The target is a bacterial acyl-CoA thioester hydrolase.

Target sequence: MAHRFTCTERVQFSDTDMAGIVHFSNFFRYMERVEHAFFRSLGFSIVDPLEPGQERVGWPRVHASCDYMAPLRFEEEFECELIVEEVRSKVLRHLIRFWKKDGTLAAEGRITAACVRKDPTTGQMKAVAIPQRFVDKIEAAPPELLKRPEKIIPG

Starting binder: MTEEELLKKILKEFLPEDFFEEDEELLIEAVDDIMKEVRSSGRPIYVEFEDPNGDVKYLELDPSKN

Predicted structure:
């Protein structure tokens, strides 16, 4: 059962504005990549054949949000931390933190994704219960991980 | 129009028309989640909505305006 995932990124030139600072919209792209990497780390892939009896589902985002605290700059390396905030019957919510190398929290965002099945005949998308194969591998994080950590600076 | 009414309108616009009609609790939950996030942040936050075609819309929500 997994409730936390981390990876490292580096700010690319194309992520930044004229001042060399990551444009706010690119944090949503970082969160999307982190979400996909998390699923991949658990063995889920949209391209692999399903086992017999398994239902193919999608995970469209219902919404995402981001709260910005400090800038990320061109060439800066940073850590992405995904924490499973909540596992509902049809919804996953992820908390994602972006950490500078010095321990500063640069941004904190959330993704809310619904589990859906697309009717192959009508194209209608319907929210469905999360299949057991996901529920078997994903758990909500302990509540203490959801609280924004306080940085202690020696001094 | 209240921010809650605006959020409902945007969510219905960006997801398939009958997605929320069959699961109104998802719509209510989504609006409540966003509003709670805005109020707890103490700072302006950006919310992104994406439609099935990949088109996106951004709202900046400021807790000082609520």
């Amino acid at each position: 059962m997994a409730h936390r995932f981390t990876c490292t990124e580096r700010v690319q030139f194309s992520d930044t504005d004229m001042a060399g600072i990551v444009h706010f919209s690119n944090f949503f792209r970082y969160m999307e990549r982190v979400e996909h990497a998390f699923f991949r780390s658990l063995g889920f892939s949209i391209v692999d054949p399903l086992e017999p009896g398994q239902e193919r589902v999608g995970w469209p985002r219902v919404h995402a949000s981001c709260d910005y605290m400090a800038p990320l700059r061109f060439e800066e390396e940073f850590e992405c931390e995904l924490i499973v905030e909540e596992v509902r019957s049809k919804v996953l919510r992820h908390l994602i933190r972006f950490w500078k190398k010095d321990g500063t929290l640069a941004a904190e965002g959330r993704i809310t994704a619904a589990c859906v099945r697309k009717d192959p005949t009508t194209g209608q998308m319907k929210a469905v219960a999360i299949p057991q194969r996901f529920v078997d591998k994903i758990e909500a994080a302990p509540p203490e991980l959801l609280k924004r950590p306080e940085k202690i600076i020696p001094g | 129009m209240t921010e809650e009414e605006l959020l409902k309108k945007i969510l219905k616009e960006f997801l398939p028309e009958d997605f929320f009609e069959e699961d109104e609790e998802l719509l209510i939950e989504a609006v409540d989640d966003i509003m709670k996030e805005v109020r707890s942040s103490g700072r302006p936050i950006y919310v992104e909505f994406e439609d099935p075609n990949g088109d996106v819309k951004y709202l900046e929500l400021d807790p000082s305006k609520n």

All structures and binding effects described here come from computational prediction, not laboratory measurement.

## Variant 1

The binder with K9->E/E22->N/D23->N is predicted to bind more weakly than the starting design, which remains the reference. Position 9 makes no steady contact either way, and N22 gives up a hydrogen bond to the target's Q124. Loop residue 23 trades a salt bridge with the target's K90 for backbone hydrogen bonds to M125 and A127, possibly a poor exchange.

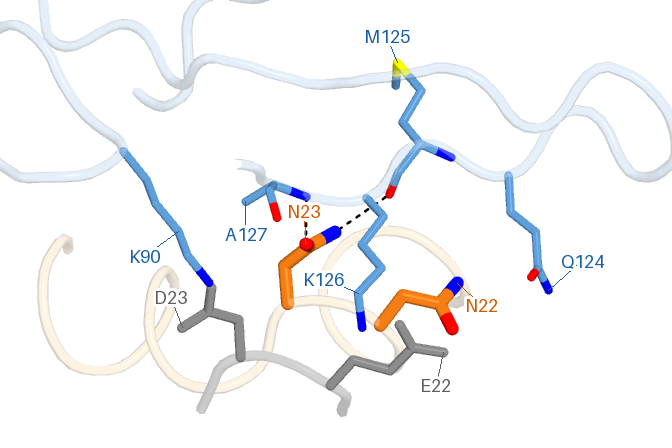
D23->N/E22->N near the target's K90, Q124, M125 and A127, with old side chains gray, new ones orange and target residues blue. These views use one predicted model apiece and draw its polar contacts as dashes; a bond that most other predictions lack is treated as absent in the text.

## Variant 2

With E22->Y/E29->Q/E48->R, predicted affinity falls sharply. The variant cannot be placed reliably on the target. In the reference, E29 in helix 3 pairs with the target's R88, and E48 in strand 1 with R29 and R61. Putting arginine between those last two plausibly turns attraction into repulsion.

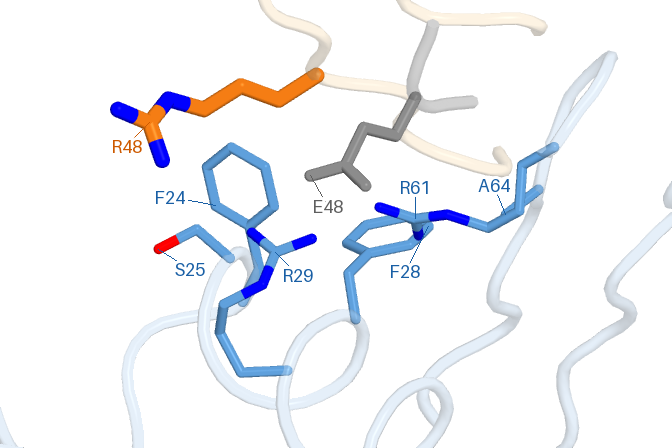
E48->R laid onto the reference pose, near the target's F28, R29 and R61.

## Variant 3

A30->S/D51->S/P52->L is predicted to bind better and becomes the reference. Position 30 only grazes the target's V62 and H63 before and after, while position 51 has no steady partner. In the loop after strand 1, L52 reaches the target's P60 and M125, where proline had no lasting contact. This nonpolar contact may contribute, but no mutation is tested alone.

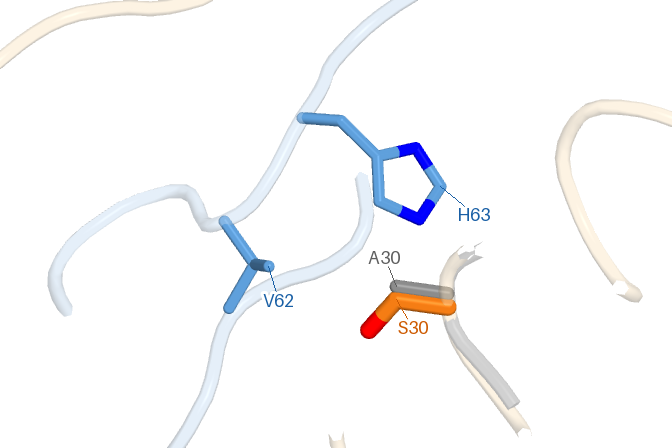
A30->S beside the target's V62 and H63.

## Variant 4

F19->W/E37->K/R43->Q is expected to hurt greatly, and its binding mode is uncertain. F19 in helix 2 normally rests on the target's V116, K126 and A127. E37 in helix 3 pairs with the target's R93, and loop residue R43 with D67. Reversing one charge and removing the other probably undoes both pairings.

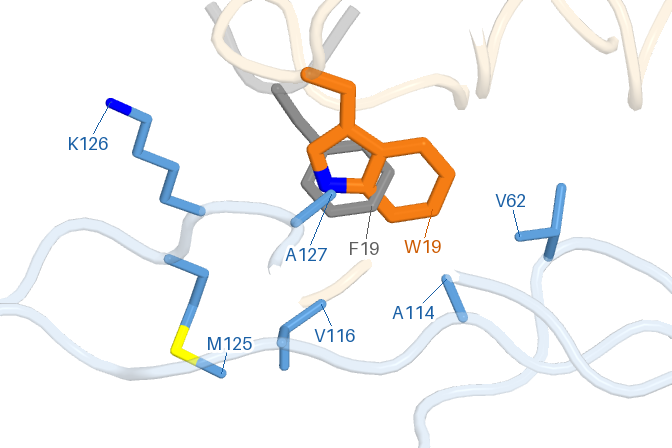
F19->W near the target's V116, K126 and A127.

## Variant 5

The modelled interface deteriorates markedly with L15->W/I34->R/E50->I. W15 adds the target's P60 to its contact with V62, while I50 loses a salt bridge to R61. R34 in helix 3 keeps isoleucine's contact with the target's H63 and adds hydrogen bonds to H63 and S65, but brings positive charge near R93. The binder's E37 switches from R93 to R110, suggesting that the new arginine disturbs the charge network.

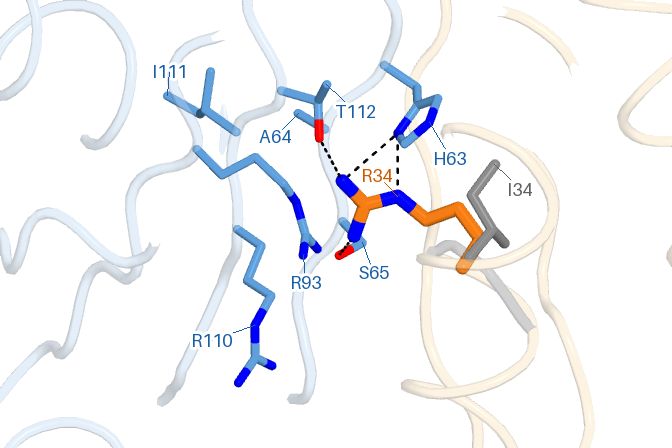
I34->R among the target's H63, S65, R93 and R110.

## Variant 6

D18->Y/I34->H/Y46->F is predicted to bind far worse. No dependable pose emerges. In the reference, D18 hydrogen-bonds to the target's Q124, I34 lies against H63, and Y46 in strand 1 nestles among F24, F28 and Y68. Phenylalanine keeps the aromatic ring, so the less conservative changes at 18 and 34 may matter more.

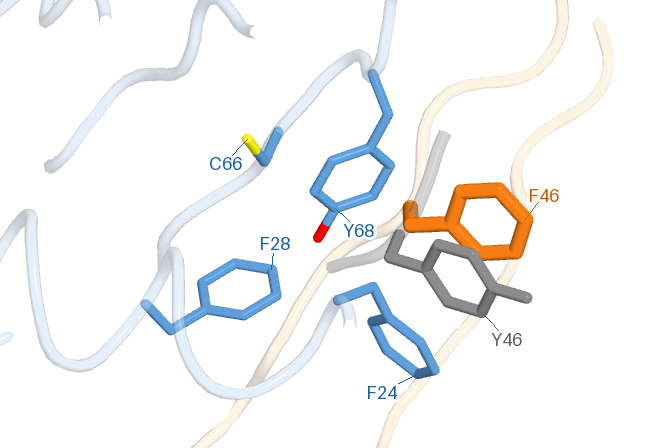
Y46->F beside the target's F24, F28, C66 and Y68.

## Variant 7

Predicted affinity falls steeply for L11->W/L52->I/Y58->T. W11 gains contact with the target's V62 and H63, while I52 keeps M125 but loses P60. In strand 2, Y58 covers the target's F24, S25 and F28, whereas threonine reaches only F24. Uncovering this aromatic patch is a plausible cost.

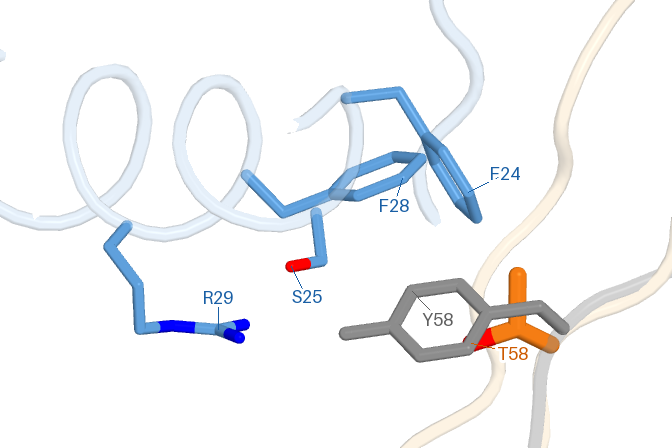
Y58->T beside the target's F24, S25 and F28.

## Variant 8

E3->R/E22->N/E50->S is predicted to bind more tightly and is carried forward as the reference. Position 3 has no steady contact before or after. N22 drops the salt bridge that E22 makes with the target's K126 in the preceding reference, and S50 drops the one with R61. The contacts do not explain the gain. They do suggest that both bridges are dispensable, and that E22->N alone is unlikely to account for variant 1.

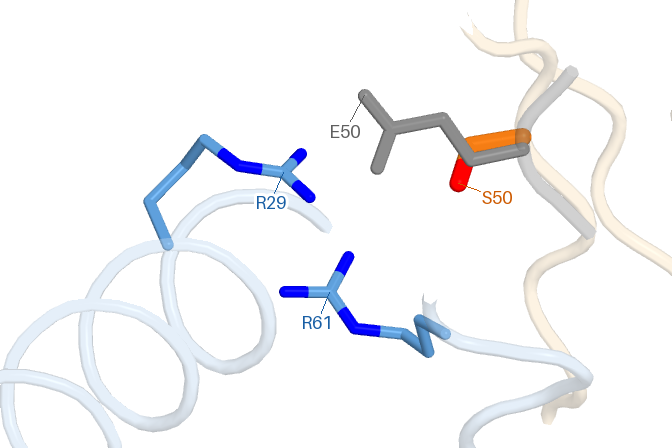
E50->S near the target's R29 and R61.

## Variant 9

With D18->L/R43->E/Y46->H, the binder is predicted to bind much more weakly. L18 loses the hydrogen bond to the target's Q124. E43 loses the salt bridge to D67 and the hydrogen bond to the Y68 backbone, and an acid is a poor match for an aspartate. The smaller H46 retains backbone pairing with the target's C66 but no longer reaches F28.

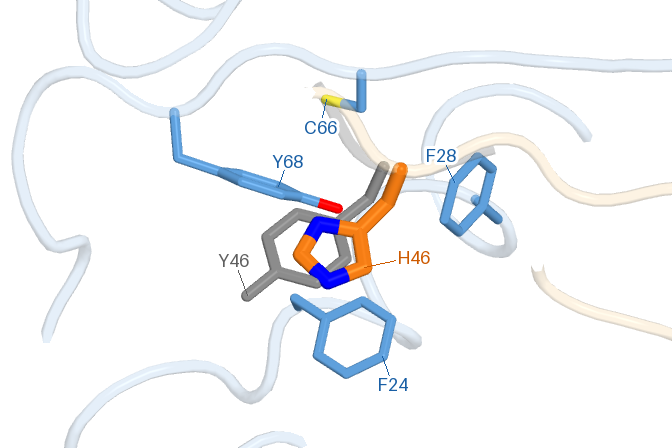
Y46->H near the target's F24, F28, C66 and Y68.

## Variant 10

F19->Y/N22->V/V47->L makes the modelled interface deteriorate substantially. F19 sits on the target's P60 and V116, but Y19 contacts M125 instead, and the binder's D18 loses its hydrogen bond to Q124. A hydroxyl may be unwelcome at that nonpolar site. V22 has no steady contact, and L47 in strand 1 gains a firmer one with the target's S65.

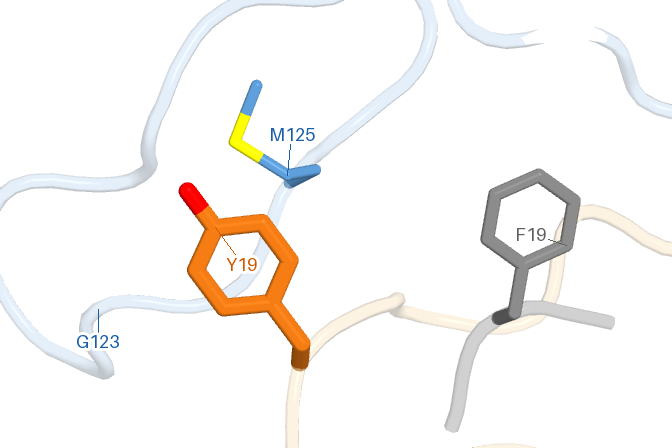
F19->Y near the target's G123 and M125, with the old binder laid onto the new pose.

## Variant 11

N22->Y/E37->W/V47->H is expected to hurt badly, leaving the binder's placement unresolved. N22 and V47 only brush the target in the reference. E37, however, hydrogen-bonds to the target's S65, pairs with R93 and lies along R110. Bulky, neutral tryptophan seems ill suited to that role.

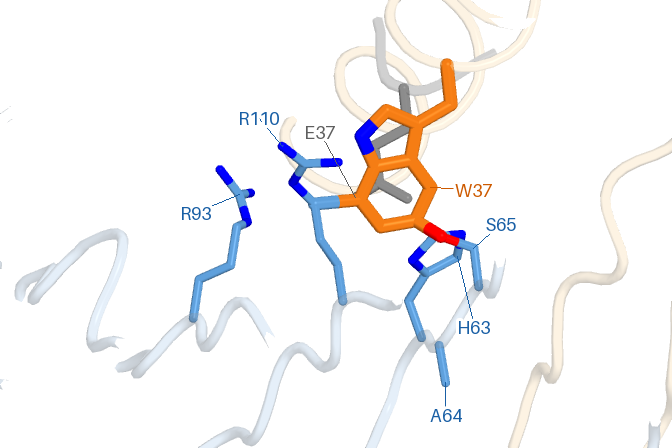
E37->W near the target's S65, R93 and R110.

## Variant 12

A large fall in predicted affinity accompanies F20->W/D33->Q/I34->V. The complex is too uncertain to read new contacts from. Q33 removes the helix 3 charge that bridges the target's R88 and R93. W20 enlarges the ring that meets V62, and V34 shortens the side chain against H63, so poorer fit could also contribute.

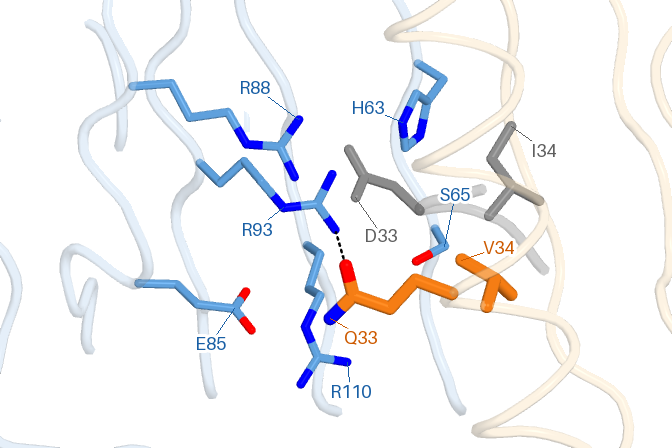
D33->Q/I34->V near the target's H63, R88 and R93.

## Variant 13

D18->S/I34->L/F49->P is predicted to bind far more weakly, with no trustworthy pose. Serine may be too short to replace D18 at the target's Q124, and both I34 and F49 normally contact H63. Proline also lacks a backbone NH and could distort strand 1 next to E48, whose backbone pairs with the target's A64.

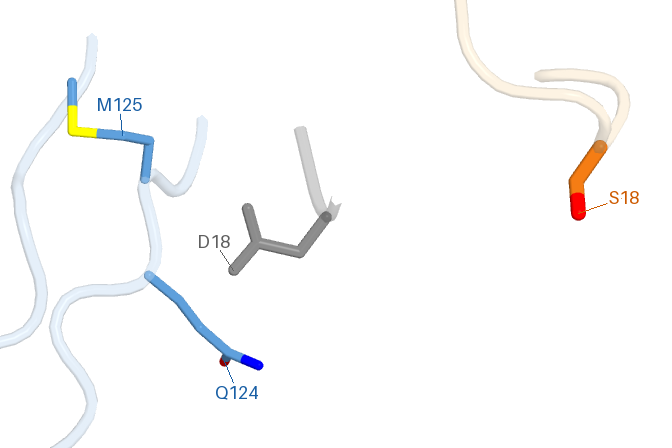
D18->S laid onto the reference pose, near the target's Q124 and M125.

## Variant 14

For F20->T/L26->Y/E37->K, the modelled interface deteriorates severely and its geometry is unreliable. T20 removes the ring that rests on the target's V62. Y26 adds bulk where leucine skims V91, A114 and A127. As in variant 4, K37 presumably brings positive charge toward the target's R93 and R110.

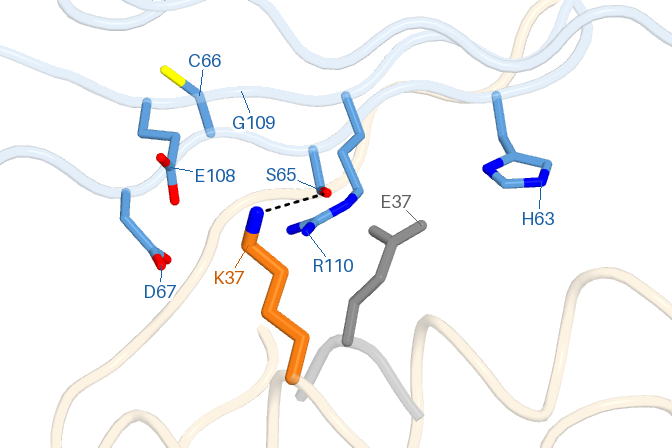
E37->K near the target's S65, D67 and R110.

## Variant 15

I45->F/E48->L/F49->M is predicted to bind much worse, and no clear binding mode appears. All lie in strand 1, where I45 contacts the target's D67 and F49 contacts H63. Leucine cannot reproduce E48's salt bridges to R29 and R61. Together with variant 2, this hints that position 48 needs an acid.

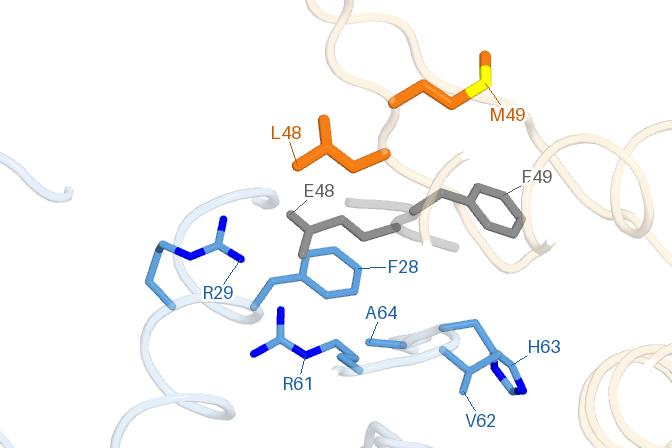
E48->L/F49->M laid onto the reference pose, near the target's R29, R61 and H63.

## Variant 16

N22->P/D33->E/R43->G is expected to hurt considerably, and the pose is again indeterminate. Proline could disturb helix 2. E33 keeps the charge that pairs with the target's R88 and R93 but lengthens its reach, while G43 removes the side chain that engages D67.

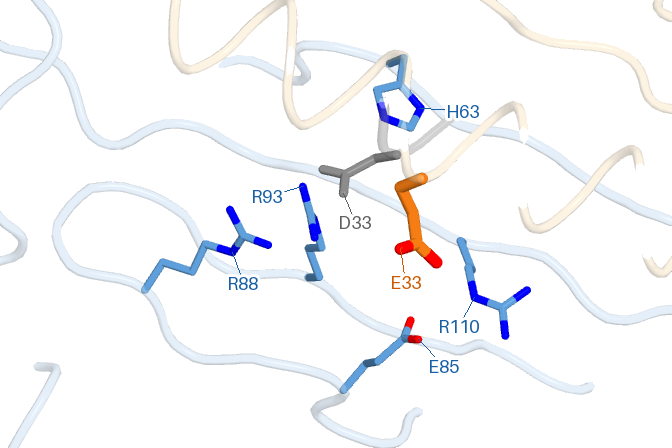
D33->E near the target's R88 and R93.

## The final design

The best design is variant 8, carrying E3->R/E22->N/A30->S/E50->S/D51->S/P52->L. It is predicted to bind far more tightly than the start, with a confidently modelled interface. None of the mutated positions is among its main contacts, not even L52, so the source of the gain remains uncertain.

Final binder: MTREELLKKILKEFLPEDFFENDEELLIESVDDIMKEVRSSGRPIYVEFSSLNGDVKYLELDPSKN

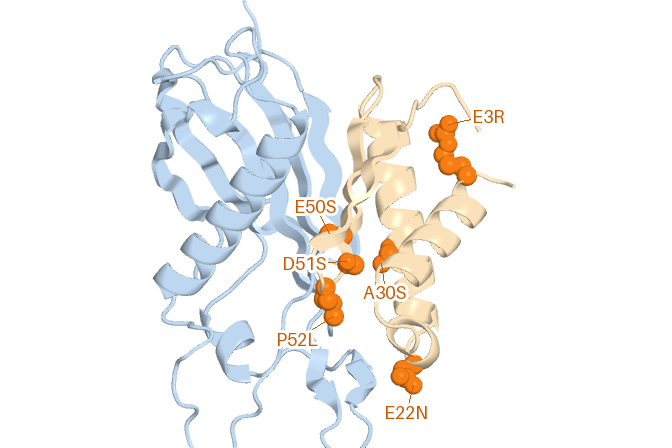
The final complex, with the target pale blue, the binder pale orange and side chains that differ from the start as orange spheres.

## What the predictions favor

Because mutations always come in groups, these preferences are inferences. The predictions favor an intact binder strand 1, with the backbones of Y46 and E48 paired to the target's C66 and A64. Large aromatics at binder positions 46 and 58 suit the target's F24 and F28. The binder's L11, L15 and F20 supply nonpolar cover for the target's V62, I34 and F49 for H63, and F19 for P60 and V116.

The target's basic residues call for well-placed acids on the binder: D23 for K90, E29 and D33 for R88, D33 and E37 for R93, and E48 for R29 and R61. The binder's R43 complements the target's D67, and D18 provides a hydrogen bond to Q124.

The predictions argue against positive charge at binder positions 34, 37 and 48, loss of R43, resizing the nonpolar anchors, and proline in strand 1. Binder positions 3, 22, 30 and 50 to 52 offer room for change, with small polar side chains tolerated at 22, 30, 50 and 51.